Biochemist: The target is a nonstructural protein from unclassified Microviridae, possibly just one domain of it.

Target sequence: MRKIVTTIHDAKSEMYLNPVCGRTKGQAIREFQQEANNPESQLNKYPEDFTLFELGEYDDITGMMHPHKTPKPIGKALEFLTREQ

Starting nanobody, numbered sequentially along the chain: QVQLQESGGGLVQAGGSLRLSCAASEHTFSIQIVGWFRQAPGKEREFVAAISRIRGDTYYADSVKGRFTISRDNAKRTQYLQMSSLKPEDTAVYYCAAKDTVGDPRKEEYYDYWGQGTQVTVSS

This is the structural model for those sequences.
Amino acid sequence: MRKIVTTIHDAKSEMYLNPVCGRTKGQAIREFQQEANNPESQLNKYPEDFTLFELGEYDDITGMMHPHKTPKPIGKALEFLTREQ
Amino acid sequence: QVQLQESGGGLVQAGGSLRLSCAASEHTFSIQIVGWFRQAPGKEREFVAAISRIRGDTYYADSVKGRFTISRDNAKRTQYLQMSSLKPEDTAVYYCAAKDTVGDPRKEEYYDYWGQGTQVTVSS
Repeated sequence: MRKIVTTIHDAKSEMYLNPVCGRTKGQAIREFQQEANNPESQLNKYPEDFTLFELGEYDDITGMMHPHKTPKPIGKALEFLTREQ
Repeated sequence: QVQLQESGGGLVQAGGSLRLSCAASEHTFSIQIVGWFRQAPGKEREFVAAISRIRGDTYYADSVKGRFTISRDNAKRTQYLQMSSLKPEDTAVYYCAAKDTVGDPRKEEYYDYWGQGTQVTVSS
């Protein structure tokens, strides 16, 4: 089974954080959006600084990594904020 | 592997102060947030305080705001929890914790590394 590998880029440190595996792309996006909309999260406090990237896939049957040629941006935390009226 | 070691716990009278320390066994360049949790007998472990590495933001549980201060000394790979105006209800085992990503510092399930805990006892 292929599992997505994602990371978050922090514009302030100019670094990609440790990658995370074991989720579908949809689950990764939902979790990132939930954190972006959590007032206690750094993603909510600095939503322009954090970008979700897809790095590739991990196959848990073969143990093989299948990286993308380059990290693929999914979106900044700012783009996932829900509006409140 | 990163190992965290707490120190500074002990017995103190109500109104007193203690400073807890948490030392990392090796360089922790991946660590983004360090924090403290506590667990009293018969209760669930609860968030106390956290500090972010890059931005230095601090987070406190409402029950400790104004009394506890978290800080870091990056050169010594050590974080500190200064506890003042201690109350009997602060009695607990205090755990140092760290996480290698960003997010809500109050959610214990997000922390990757944990110390063994240090006992703090506040007598009335």

All structures and binding effects here are computed predictions rather than measurements.

What does the first step, Ser30Glu in the binder's CDR1, do?

Structural biologist: It brings a large predicted loss. Serine only grazes the target's Asn18, yet with glutamate the binder has no reliable placement. So faint a contact does not explain the result.

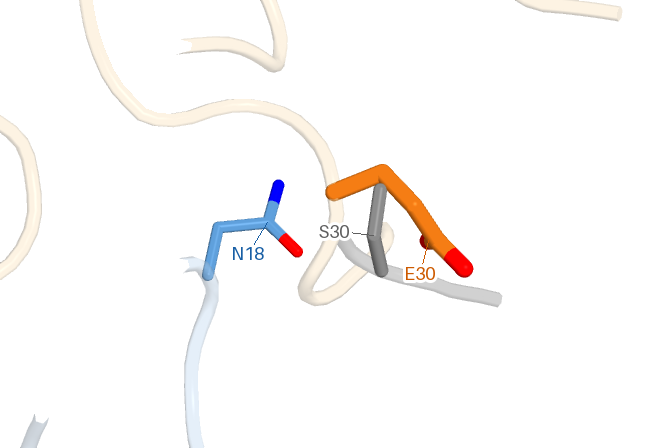
Ser30Glu beside target Asn18, with the old side chain gray, the new one orange and target residues blue. In every panel, a dashed line is a polar contact in that particular model; a bond that most other predictions lack is treated as absent in the text.

Biochemist: And Ile54Phe, in CDR2?

Structural biologist: The predicted effect is negative. Isoleucine rests against the target's Lys12 and Ser13, whereas phenylalanine leaves the binding geometry uncertain. A rigid ring may suit that loop less well.

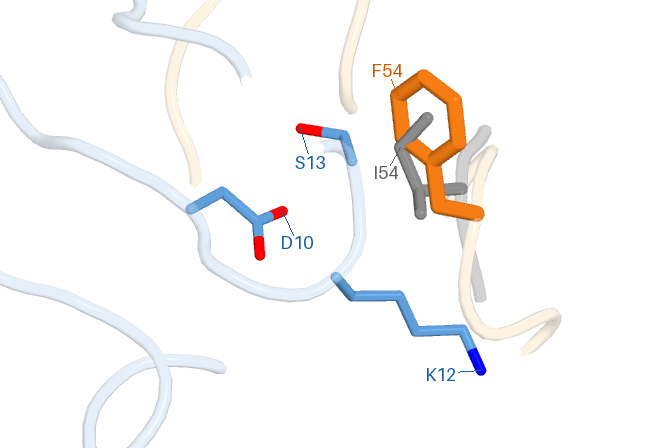
Ile54Phe with target Asp10, Lys12 and Ser13.

Biochemist: What about Arg55Tyr, next door?

Structural biologist: It is predicted to be very harmful. Arginine forms salt bridges with the target's Asp10 and Asp49 while lying against Lys12, Tyr46 and Phe50. Tyrosine has no positive charge to offer those aspartates, which may be why no dependable complex emerges.

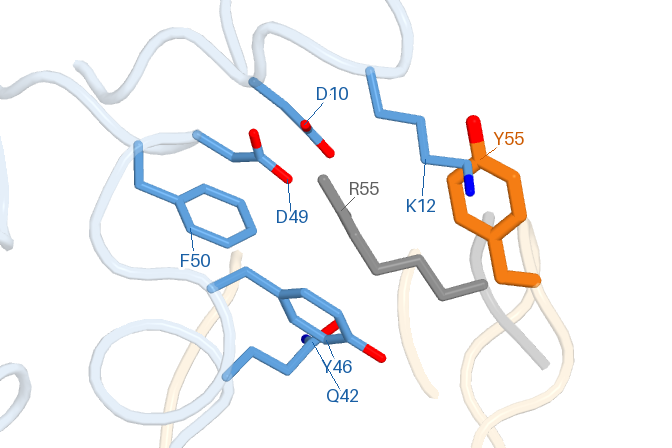
Arg55Tyr laid onto the earlier design's pose, with target Asp10, Tyr46, Asp49 and Phe50.

Biochemist: How do Tyr59Asn in CDR2 and Thr101Asn in CDR3 fare together?

Structural biologist: They give a large predicted gain, and both enter the baseline. Tyrosine only skims the target's Glu40 and Gln42, while the shorter asparagine hydrogen-bonds to Glu40. Position 101 stays marginal, brushing target Leu17 and no longer Ile8.

The binder's Asp57 trades its salt bridge with target Lys45 for a hydrogen bond to Gln42. Binder Val102 gains a backbone-to-backbone bond with that same glutamine, and binder Pro105 settles against Glu40. A closer fit along this target loop may explain the gain, though neither replacement can be credited alone.

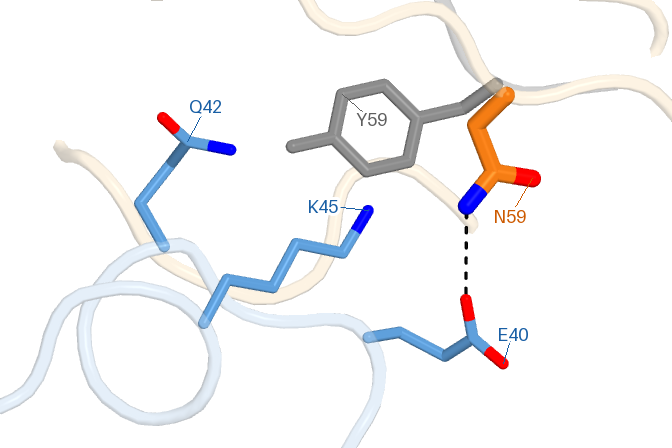
Tyr59Asn with target Glu40, Gln42 and Lys45.

Biochemist: What happens with Arg55Glu?

Structural biologist: It underperforms badly in silico, with no trustworthy binding mode. A negative charge replaces the arginine that pairs with the target's Asp10 and Asp49, probably turning attraction into repulsion.

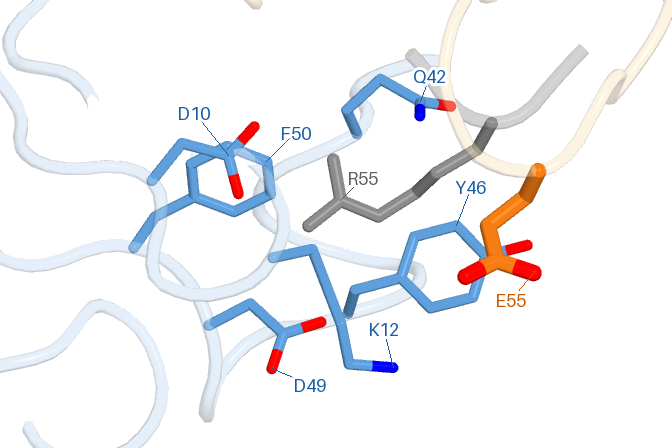
Arg55Glu with target Asp10, Lys12 and Asp49.

Biochemist: And Ile33Asn in CDR1, with Ile54Pro?

Structural biologist: The modelled interface deteriorates sharply, and the binder's placement becomes uncertain. Ile33 has only a glancing contact with the target's Gln42, while Ile54 lies against Lys12 and Ser13. Proline could distort CDR2, or asparagine could weaken the binder's own packing; the two cannot be separated.

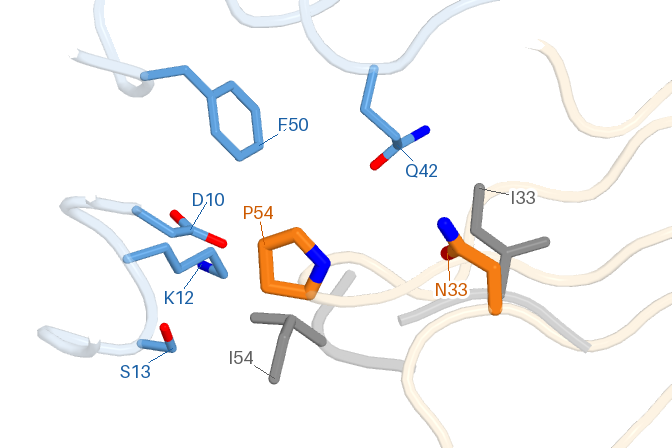
Ile33Asn and Ile54Pro laid onto the earlier design's pose, with target Lys12, Ser13 and Gln42.

Biochemist: What do Asp104Gly and Arg106His do in CDR3?

Structural biologist: The predicted loss is large. Glycine keeps the backbone hydrogen bond to the target's Glu35 but gives up aspartate's bond to Asn38 and its packing with Asn38 and Glu40. Histidine still touches Glu40, with a hydrogen bond replacing arginine's salt bridge.

The binder's Asn59 also releases Glu40, and its Tyr110 releases Glu35. Binder Ser52 gains a bond to target Gln42, apparently too little compensation.

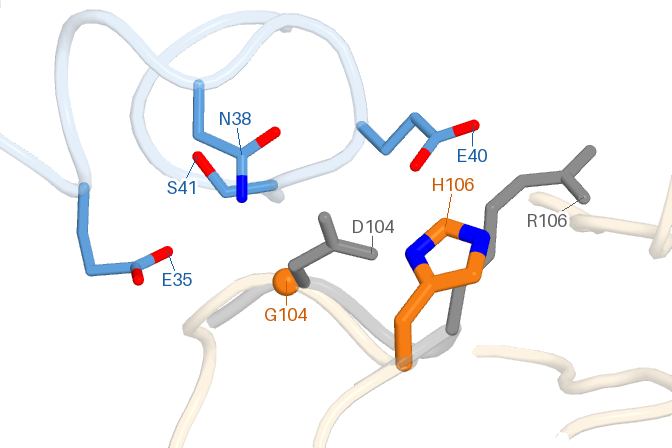
Asp104Gly and Arg106His with target Glu35, Asn38 and Glu40.

Biochemist: How about Asp104Asn with Tyr110Asn, also in CDR3?

Structural biologist: The pair is predicted to be very harmful. Although shaped like aspartate, Asn104 retains only the backbone bond to the target's Glu35. Tyr110 bonds to and leans on that glutamate, but Asn110, probably too short, makes no lasting contact. Hydrogen bonds from binder Asp57 and Val102 to target Gln42, and from binder Asn59 to Glu40, also vanish.

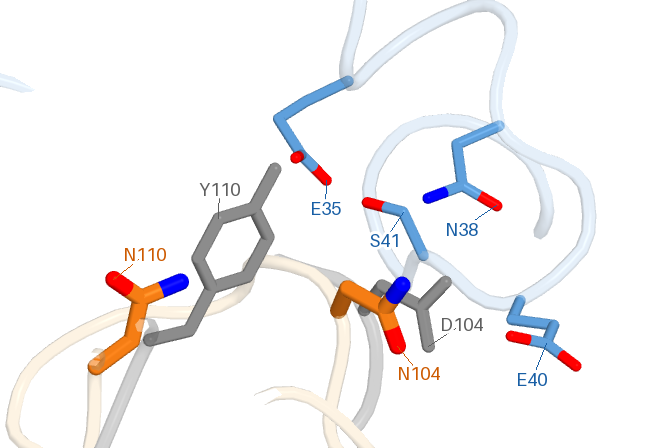
Asp104Asn and Tyr110Asn with target Glu35, Asn38 and Glu40.

Biochemist: Back in CDR2, what about Asp57Thr with Asn59Lys?

Structural biologist: Their predicted effect is strongly negative. Threonine keeps the hydrogen bond to the target's Tyr46 and meets Lys45, but loses the Gln42 bond and the packing against Tyr46. Lysine turns the hydrogen bond with target Glu40 into a salt bridge, while the binder's Arg106 loses its own. The two cations may be competing for one carboxylate.

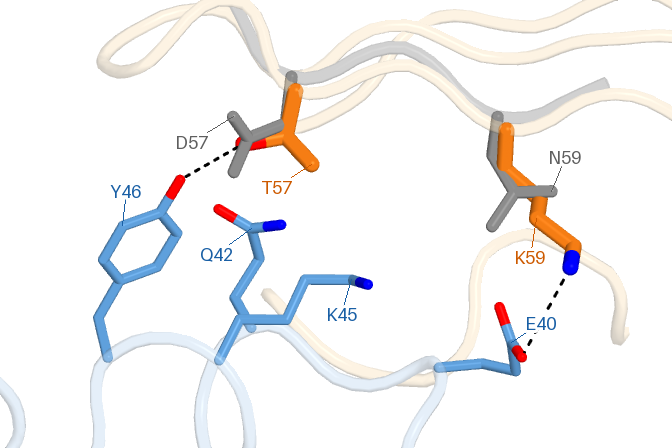
Asp57Thr and Asn59Lys with target Glu40, Gln42, Lys45 and Tyr46.

Biochemist: And Ile54Tyr together with Val102His?

Structural biologist: That variant underperforms by a wide margin in silico. Tyrosine keeps isoleucine's contact with the target's Ser13 but loses Lys12. Histidine preserves valine's contacts with target Leu17, Gln42, Leu43 and Phe50, and adds a hydrogen bond to Asp10. Fitting a polar ring into this largely hydrophobic patch may be costly, although the tyrosine could equally be responsible.

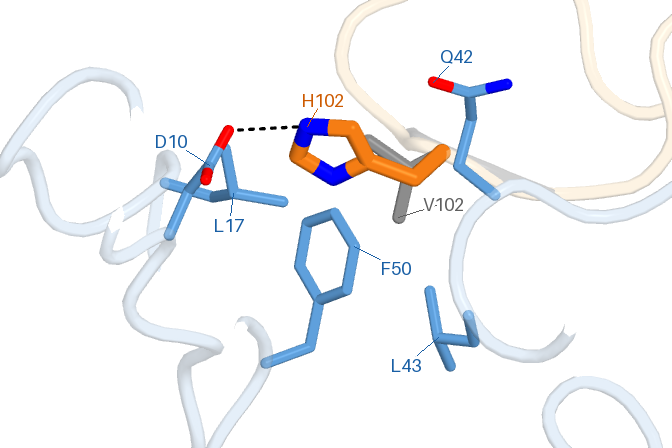
Val102His with target Asp10, Leu17, Gln42, Leu43 and Phe50.

Biochemist: What does Arg55Lys do?

Structural biologist: It produces a large predicted loss, and the binder finds no convincing position. Charge alone seems insufficient. Arginine's broad, flat guanidinium group can probably span the target's Asp10 and Asp49 in a way that lysine's single amine cannot.

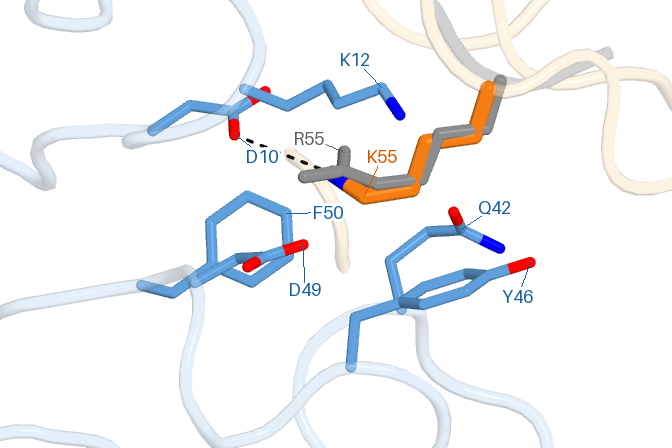
Arg55Lys with target Asp10, Tyr46, Asp49 and Phe50.

Biochemist: How does Val102Pro with Pro105Tyr compare?

Structural biologist: The modelled interface deteriorates. Pro102 keeps valine's hydrophobic partners on the target and its backbone bond to Gln42, but exchanges packing on Gln42 for Ile8. Tyr105 lies against Gln42 instead of Glu40, and bonds to Glu40 through the backbone. The binder's Asp104 loses its packing with target Asn38. Moving a proline may reshape CDR3, but the contacts give no clear cause.

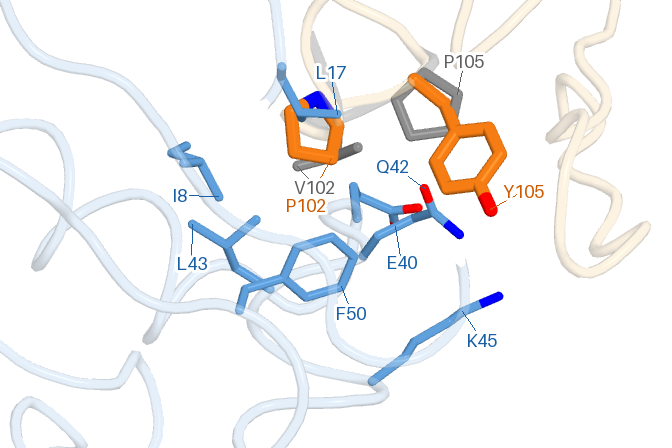
Val102Pro and Pro105Tyr with target Ile8, Leu17, Glu40, Gln42, Leu43 and Phe50.

Biochemist: What about Gly103Phe, in the same loop?

Structural biologist: It is predicted to be helpful and joins the baseline. Glycine hardly reaches the target's Glu35 and Ser41, whereas phenylalanine nestles against Ile8, Glu31, Glu35 and Leu43. The ring probably fills unused space, covering hydrophobic side chains and the carbon stems of the glutamates.

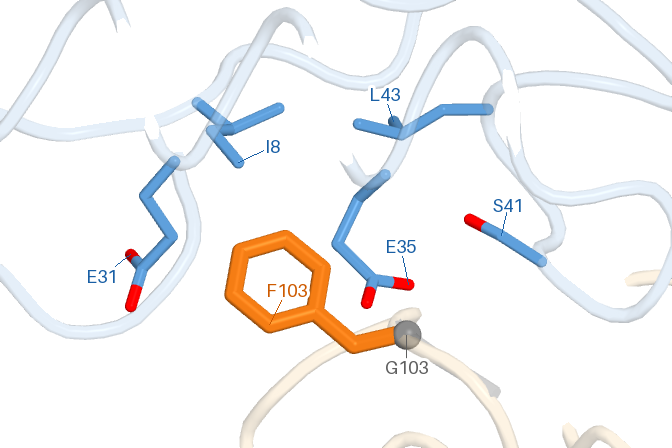
Gly103Phe with target Ile8, Glu31, Glu35, Ser41 and Leu43.

Biochemist: And Ser30Asp with Gln32Phe, in CDR1?

Structural biologist: The predicted effect is negative. Aspartate loses serine's faint touch on the target's Asn18, and phenylalanine rests on Leu17 just as glutamine does. The ring finds no new partner, but these small differences do not account for the loss.

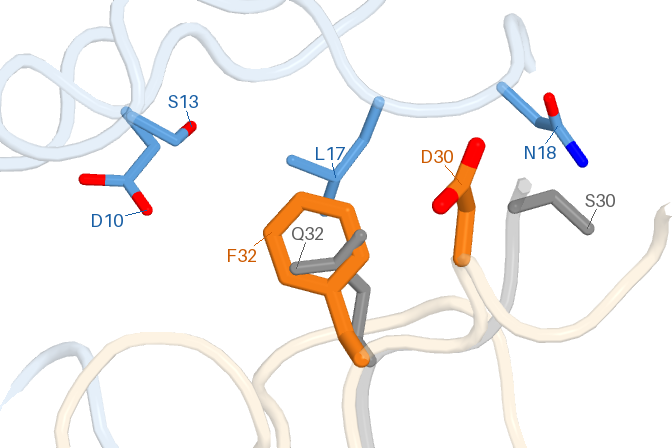
Ser30Asp and Gln32Phe with target Leu17 and Asn18.

Biochemist: What comes of Ser52Asp in CDR2 with Pro105Asp in CDR3?

Structural biologist: A large predicted loss. Asp52 turns a slight contact with the target's Gln42 into a hydrogen bond and closer packing. Asp105 swaps proline's packing on target Glu40 for a backbone bond.

Binder Gln32 leaves target Leu17 to bond with Asp10, binder Asp57 regains its salt bridge to Lys45, and binder Tyr110 loses Glu35. The new polar links seem not to repay the lost contacts, and added negative charge near Glu40 may be unfavorable.

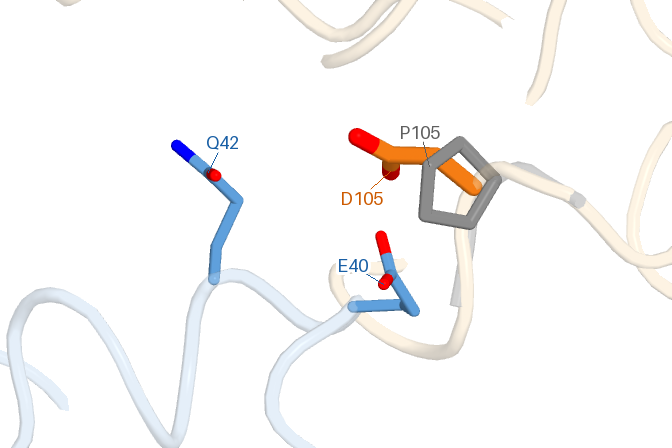
Pro105Asp with target Glu40 and Gln42.

Biochemist: And Phe103Asn with Pro105Lys?

Structural biologist: The modelled interface deteriorates greatly. Asparagine keeps only the target's Glu35, giving up Ile8, Glu31 and Leu43. Lysine merely skirts Glu40 and Gln42, forming no salt bridge where proline sits snugly. Binder Ser52 bonds to target Gln42 and binder Asp57 pairs with Lys45, but these apparently cannot offset the lost nonpolar packing.

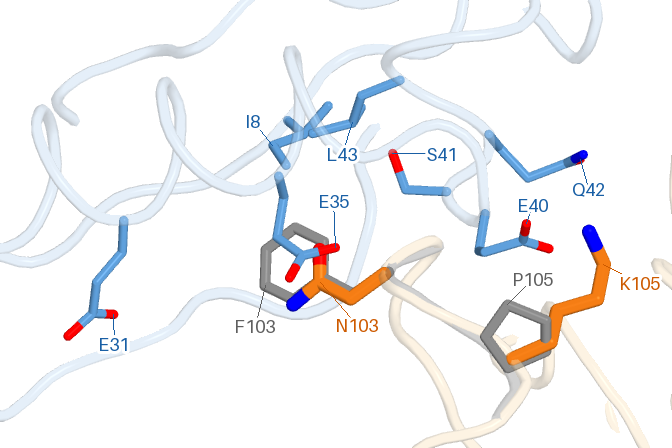
Phe103Asn and Pro105Lys with target Ile8, Glu31, Glu35, Glu40 and Leu43.

Biochemist: Which design is best overall?

Structural biologist: The one carrying Tyr59Asn, Thr101Asn and Gly103Phe. It far outperforms the start in silico, and its interface is predicted with confidence.

Final sequence: QVQLQESGGGLVQAGGSLRLSCAASEHTFSIQIVGWFRQAPGKEREFVAAISRIRGDTNYADSVKGRFTISRDNAKRTQYLQMSSLKPEDTAVYYCAAKDNVFDPRKEEYYDYWGQGTQVTVSS

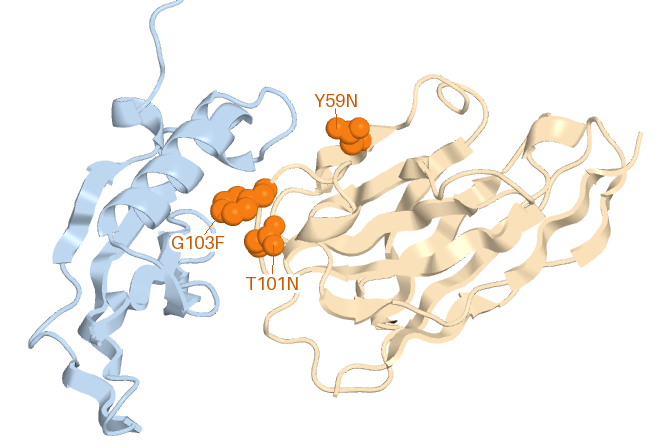
The final complex, with the target pale blue, the binder pale orange and side chains that differ from the start as orange spheres.

Biochemist: So what does this target want from a binder?

Structural biologist: The predictions favor an interface carried by CDR2 and CDR3. Binder position 55 needs arginine for the target's Asp10 and Asp49. Nonpolar Val102 and aromatic Phe103 cover the patch formed by target Ile8, Leu17, Leu43 and Phe50, while binder Ile54 fits against Lys12 and Ser13.

Around these, the favored binder keeps short polar side chains for hydrogen bonds: Asp57 to target Gln42 and Tyr46, Asn59 to Glu40, Asp100 to Asn18 and Asp104 to Asn38. Its Pro105 and Arg106 hold target Glu40, and its Tyr110 reaches Glu35. Most of those preferences rest on paired replacements or contacts alone, so they are less certain.

The predictions disfavor replacing binder Arg55, even with lysine, and putting an aromatic ring at 54 or an acid at 30. More tentatively, they argue against polar side chains at 102 and 103, removing the proline at 105, and giving up existing packing for an extra hydrogen bond or salt bridge.